Engineer: The target is protein GlcG from Marinobacterium: MSIAICDAGGHLLQFCRMDGAFVGSADIAMRKANTSAMFNAPSGVLGELVRKKALTGFELSNDGLMLFGGGLPIRIDGELIGAIGVSGGSAEQDVDVATEALEVLQ

The starting minibinder is: SLFRFDPDPATGKVKVTLLRPLKANPNDPDDVARVAMLMALRRAAEEAGPGKVGIKRERVEREYLRFAALVQ

A model of the two together, with the target as the first chain:
């Protein structure tokens, strides 16, 4: 898996590509983090919205968005401070890893 | 050690247990990111299992020690 964490402005703060994760997972993890930060929403929820509202093409905005599960916003006291993006597993595995990372904020 | 790796011979999976509590300083976004990364790496290691790809125990501990030195 690849794991990326950015600030609220989308600037990368932490990144790790785990050994054996395919190289393409790195860019996907970073884009999921950026997507969640820019829209203050899970990347999977944005993907559902695109399908539901027939917004095909929305993913080309902002130099490319990743609109499937694995991106989550990071909030402290309701304020967006950044986001996490996880790629390289199943969509469920990526979301589980991202969710556990955010337990530090509970 | 920060983590204990417990292989389950019946399943071939590895449980990765955090041996010390991790707490992030909520007023420091860099510390939040560092601690969140360590928690993500712990869970990702369990999802990958032993002998697959992903994170090795010594890499997780090395990342923690690196960041622990920076937040001193």
């Amino acid at each position: 898996m690849s794991i990326a964490i950015c600030d609220a402005g989308g600037h990368l703060l932490q990144f790790c590509r785990m050994d054996g994760a395919f190289v393409g997972s790195a860019d996907i993890a970073m884009r999921k983090a950026n997507t969640s930060a820019m829209f203050n929403a899970p990347s999977g929820v944005l993907g559902e919205l695109v399908r539901k509202k027939a917004l095909t093409g929305f993913e080309l905005s902002n130099d490319g968005l990743m609109l499937f599960g694995g991106g989550l916003p990071i909030r402290i006291d309701g304020e967006l401070i950044g986001a996490i993006g996880v790629s390289g597993g199943s969509a469920e595995q990526d979301v589980d890893v991202a969710t556990e990372a955010l337990e530090v904020l509970q | 050690s920060l983590f204990r790796f417990d292989p389950d011979p019946a399943t071939g999976k590895v449980k990765v247990t955090l041996l010390r509590p991790l707490k992030a300083n909520p007023n420091d976004p860099d510390d939040v990111a560092r601690v969140a990364m360590l928690m993500a790496l712990r869970r990702a290691a369990e999802e990958a299992g032993p002998g697959k790809v992903g994170i090795k125990r010594e890499r997780v501990e090395r990342e923690y020690l690196r960041f622990a030195a920076l937040v001193q």

Analyst: All structures and binding effects here are computed, not measured.

Engineer: Does A44->N, in the binder's first helix, bring about stronger binding than the starting design, our first reference?

Analyst: No, predicted binding weakens. A44 rests against target M18 and V97, while the mutant has no reliable placement. A larger, polar amide probably suits that greasy spot poorly.

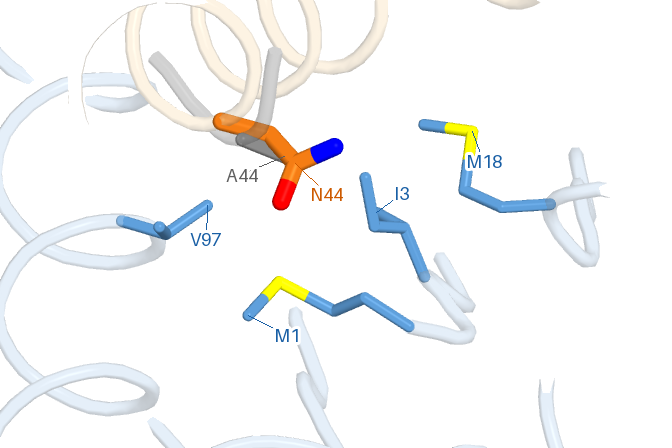
A44->N near target M1, I3, M18 and V97, with the old side chain gray, the new one orange and target residues blue. These views use one predicted model apiece and draw its polar contacts as dashes; the description keeps to bonds found in a majority of the models.

Engineer: Tell me plainly whether A36->D, in the same helix, helps or harms binding.

Analyst: It harms predicted binding severely. A36 only grazes target I5 and A101, and with aspartate no convincing complex emerges. Burying a charge among nonpolar side chains is the likely cost.

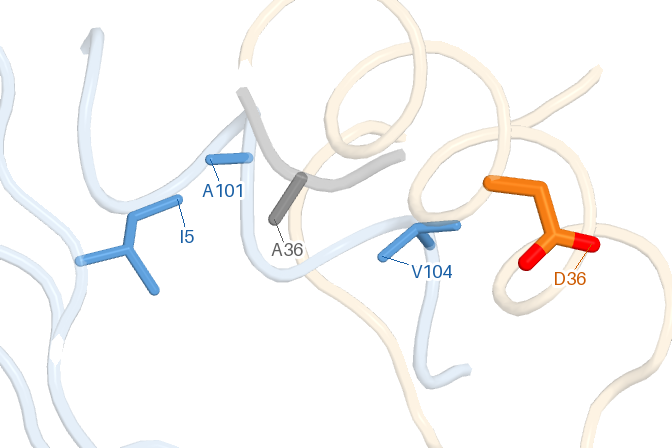
A36->D, laid onto the reference pose, near target I5, A101 and V104.

Engineer: Is the mutant combining A36->D with the loop edit V53->A predicted to bind more strongly?

Analyst: No, it appears to bind far more weakly, again with an uncertain pose. V53 has no lasting contact with the target. The aspartate alone already does comparable damage, and trimming the loop residue offers no rescue.

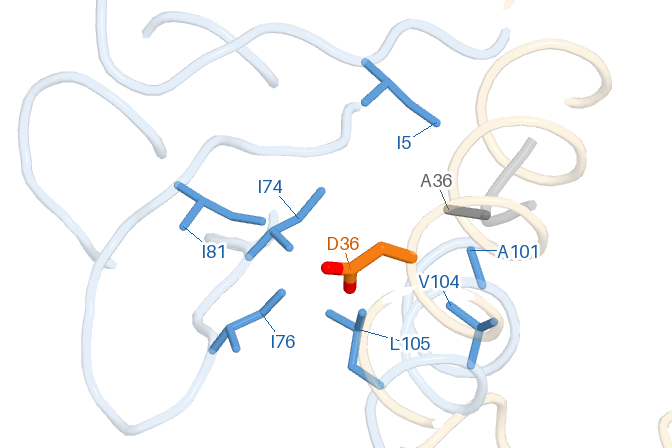
A36->D, laid onto the reference pose, amid target residues including I5, A101 and L105.

Engineer: Predict the outcome of the binder loop edit P50->A on complex formation.

Analyst: Complex formation is predicted to be favoured, and this mutant becomes the reference. Neither residue steadily touches the target, so contacts don't explain the gain. Replacing proline might let the loop settle differently.

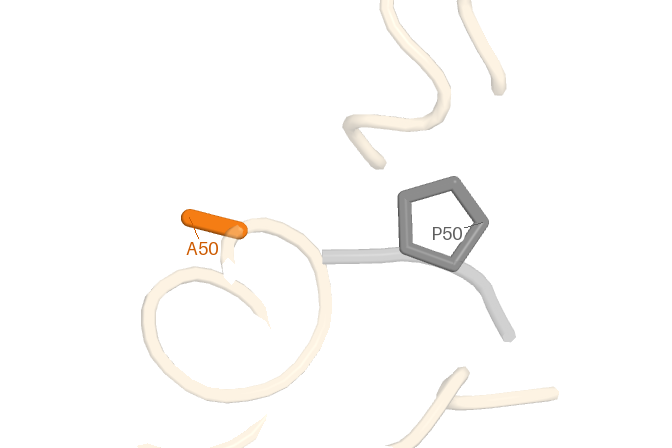
P50->A, with the old binder laid onto the new pose and no target residue close enough to draw.

Engineer: Does E47->Y, in the first helix, give stronger binding than the reference?

Analyst: Yes, stronger binding is predicted, so we carry it forward. E47 touches target M1 and hydrogen-bonds to Q93, but puts its negative charge near target D96. Tyrosine hydrogen-bonds to D96 instead, and lies against it and target M1, Q93 and V97. Turning repulsion into a hydrogen bond plausibly outweighs the loss of binder R43's salt bridge to target E100.

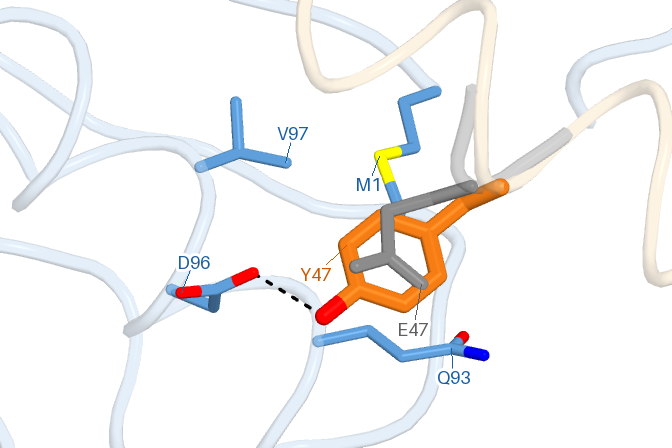
E47->Y beside target M1, Q93, D96 and V97.

Engineer: Do P26->M, in a binder loop, and A40->W, in the first helix, together help or harm?

Analyst: They do great harm to predicted binding. In the reference, P26 sits against target I76 and A40 against target I3; the mutant cannot be placed with confidence. Tryptophan may be too bulky for an alanine's space, but losing the rigid proline could also matter.

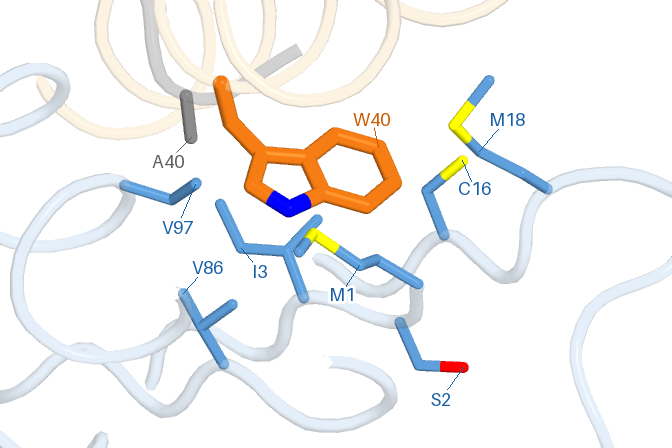
A40->W among target residues including I3, C16, M18 and V97.

Engineer: Is the Y47->H mutant predicted to bind more strongly?

Analyst: No, it appears comparable, and tyrosine stays. Histidine keeps the hydrogen bond to target D96 and the contacts with target M1 and Q93. It no longer packs against target D96 or V97, though binder R43 now leans on D96. The tyrosine's extra packing seems dispensable.

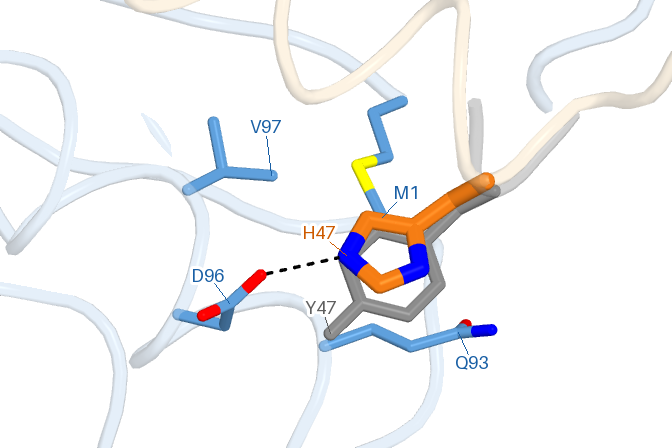
Y47->H beside target M1, Q93, D96 and V97.

Engineer: What does A48->L, one residue along, do to complex formation?

Analyst: It is predicted to leave it essentially unaffected, so the reference stands. Leucine, like alanine, merely brushes target M18, and binder R59 stops packing against target D19. The added bulk apparently finds nothing to fill.

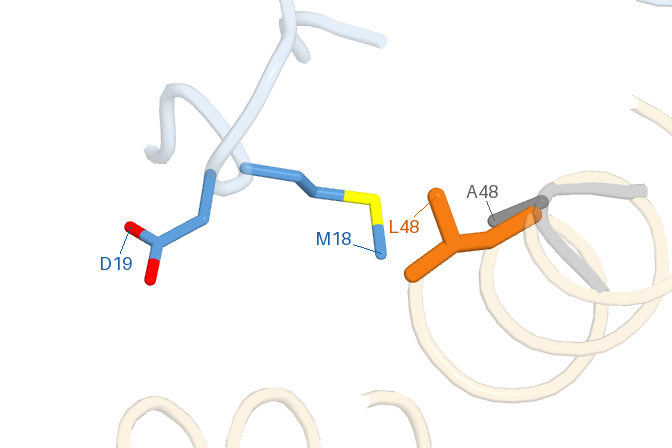
A48->L near target M18 and D19.

Engineer: Does A36->V together with Y47->H bring about stronger binding?

Analyst: Yes, predicted binding strengthens, and both edits enter the reference. Where alanine hardly reaches the target, valine nestles against its I5, A101, L102 and L105. Histidine again trades some packing away while keeping the bond to target D96. Binder R43 regains its salt bridge to target E100, although binder E46 now brings a like charge near E100. Since Y47->H alone is neutral, valine probably supplies the gain, filling a hydrophobic hollow that aspartate suits so badly.

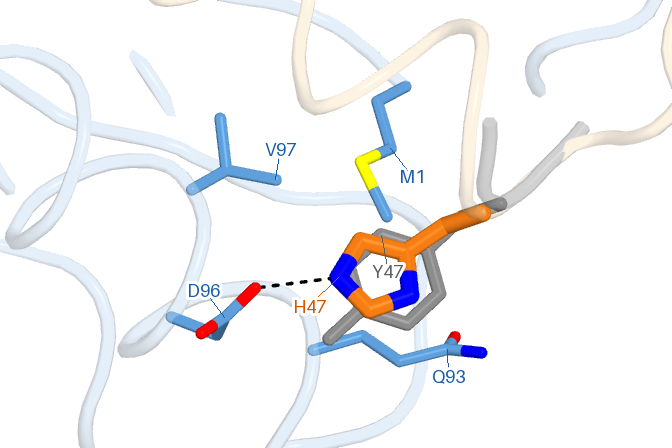
Y47->H, in the double mutant, beside target M1, Q93, D96 and V97.

Engineer: Does M39->I, also in the first helix, help or harm?

Analyst: It harms predicted binding badly. Isoleucine keeps methionine's contacts with target A101 and V104 and adds E100. Binder R59 also gains a hydrogen bond to the backbone of target D19, and binder E46 no longer sits close to E100. These contacts don't explain the drop; perhaps flexible methionine fits better than a side chain branched beside the backbone.

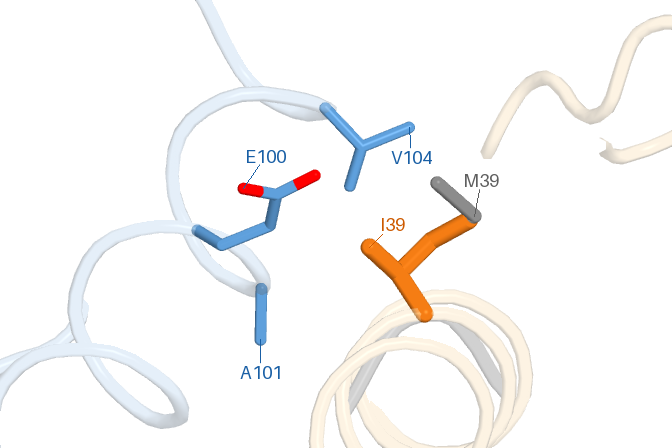
M39->I against target E100, A101 and V104.

Engineer: Is R42->L, a turn further along, predicted to bind more strongly?

Analyst: No, it appears to bind much more weakly. R42 forms a salt bridge with target E100, whereas leucine makes no persistent contact. Binder R43 loses its bridge to E100 too. Although binder E46 is no longer near that acid, losing both positive partners is probably costly.

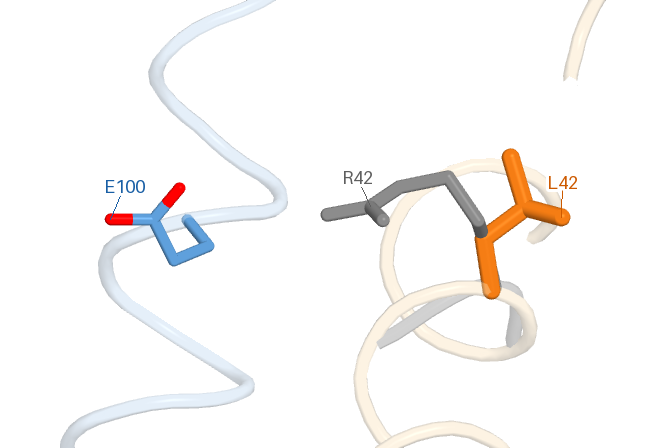
R42->L near target E100.

Engineer: Predict the outcome of M39->Q with F67->Q, in the binder's second helix.

Analyst: Complex formation is predicted to be disfavoured. Q39 still touches target A101 and V104, but Q67 gives up phenylalanine's contact with target Q14. The binder shifts: its V60 meets target F15, while its R43 loses the bridge to target E100 and its E46 moves out of that acid's range. A polar amide may suit position 39 less than methionine, but the edits can't be separated here.

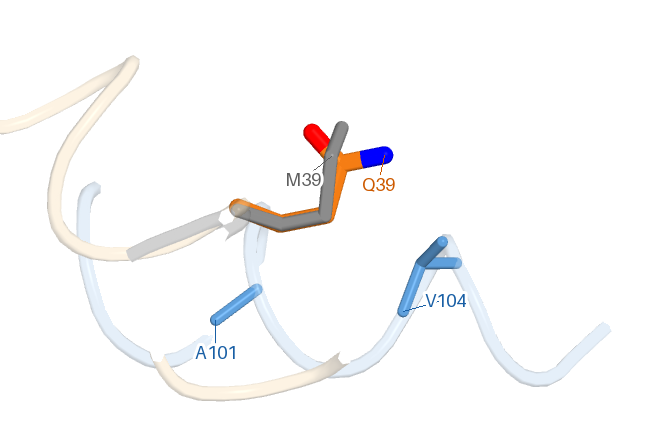
M39->Q against target A101 and V104.

Engineer: Does D30->A, early in the first helix, strengthen binding?

Analyst: No; predicted binding roughly matches the reference, which we keep. Aspartate just skims target L13, and alanine has no stable contact. This peripheral side chain seems to contribute little.

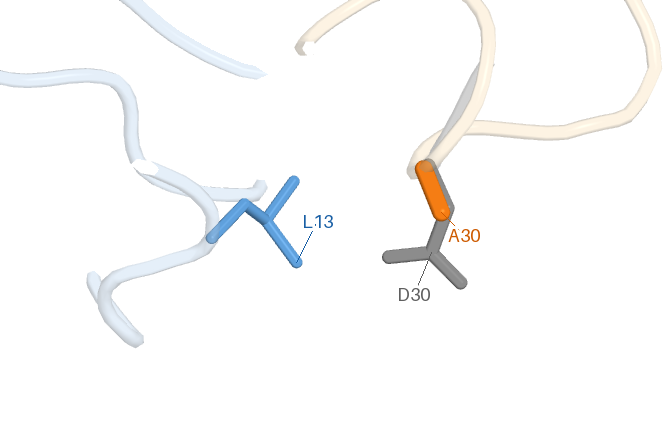
D30->A near target L13.

Engineer: Tell me whether A44->L with I55->Y, in the second helix, helps or harms.

Analyst: The pair harms predicted binding heavily. L44 keeps target M18 but swaps V97 for M1. Unlike I55, Y55 engages the target, touching M1 and M18 and hydrogen-bonding to M1's backbone. Binder K52 and E63 also gain contacts, with target Q93 and C16 respectively, while binder L41 loses target I3, C16 and M18. The bulkier residues may disturb the helix's seating, though neither can be blamed alone.

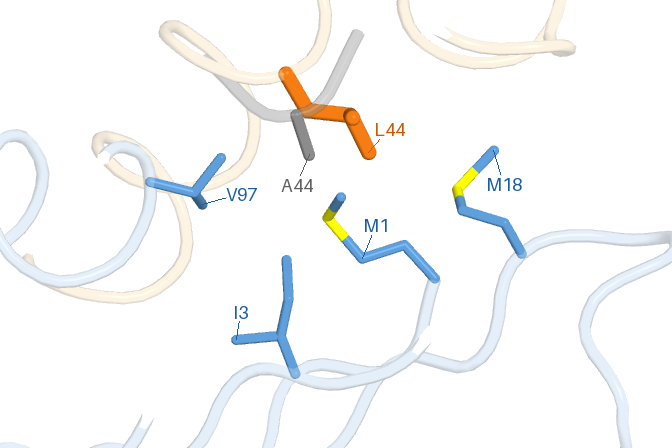
A44->L among target M1, I3, M18 and V97.

Engineer: Is the mutant with the loop edit R20->E, plus I55->A and F67->Q, predicted to bind more strongly?

Analyst: Yes, it appears to bind far more strongly, and becomes the reference. Binder positions 20 and 55 have no regular target contact before or after. Position 67 moves from target Q14 to C16 and M18, and binder Y64 also reaches M18. Meanwhile binder L41 leaves target I3 and M18, and binder A44 leaves M18. The second helix may be seated better, but no single edit earns the credit; F67->Q also appears in the weaker mutant with M39->Q.

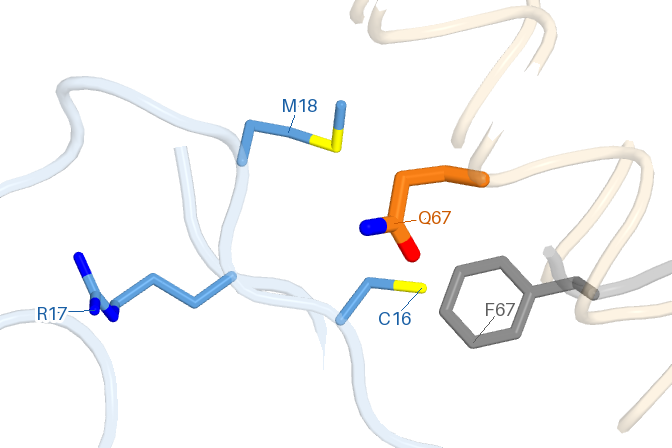
F67->Q near target C16, R17 and M18, with the old binder laid onto the new pose.

Engineer: How do A40->E, in the first helix, and E63->W and V71->I, in the second, affect complex formation?

Analyst: It is predicted to be strongly disfavoured, with no dependable pose. In the reference, A40 touches target I3, E63 lies against target M18 and D19 despite sharing D19's charge, and V71 scarcely reaches target Q14. A charge beside I3 or a bulky tryptophan could be responsible, but the three edits are confounded.

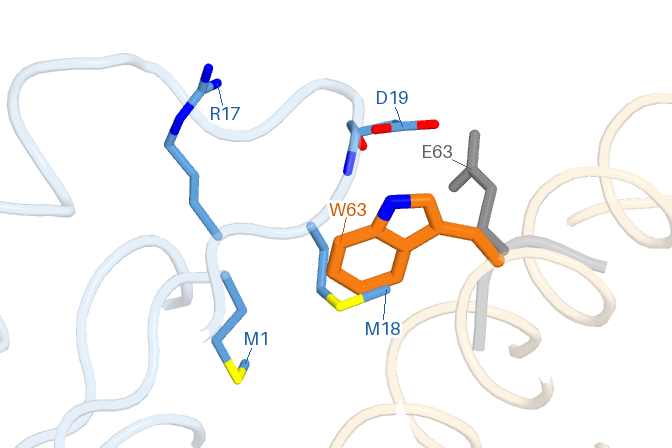
E63->W, laid onto the reference pose, near target M1, R17, M18 and D19.

Engineer: Which design comes out best overall?

Analyst: The one carrying R20->E, A36->V, E47->H, P50->A, I55->A and F67->Q. It is predicted to bind far better than the start, with a confidently modelled interface: SLFRFDPDPATGKVKVTLLEPLKANPNDPDDVARVVMLMALRRAAEHAGAGKVGAKRERVEREYLRQAALVQ

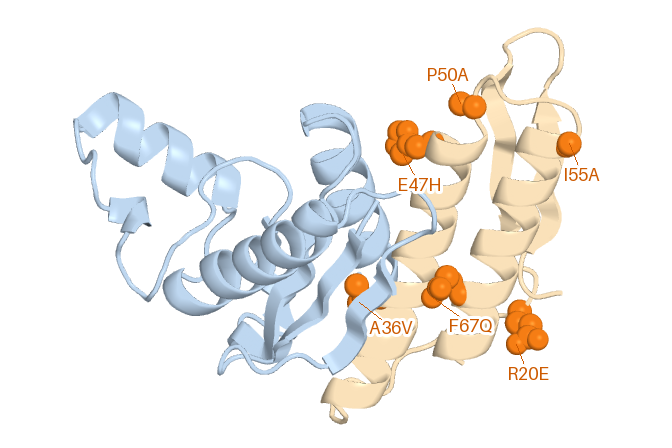
The final complex, with the target pale blue, the binder pale orange and side chains that differ from the start as orange spheres.

Engineer: What does this target want from a binder?

Analyst: The predictions favour a helix with a closely fitting nonpolar face. Binder V32, A33, V35, V36, M37 and M39 cover the target's strand residues I3, I5, L13 to C16, I76 and I81, and its helical A101, L102, V104 and L105. Binder P26 adds loop contact with target I76. Valine is preferred at binder position 36 and methionine at 39. Alanine looks safest at 40 and 44, although most replacements there come with other edits.

Along the target's acidic edge, the predictions favour binder R42 and R43 pairing with E100, R43 also with D96, and tyrosine or histidine at 47 hydrogen-bonding to D96. The binder's second helix covers target C16, M18 and D19 through E63, Y64 and Q67, whose individual worth is unresolved.

They argue against charge in the hydrophobic hollow, an acid facing target D96, removing binder R42, and enlarging side chains that already fit snugly.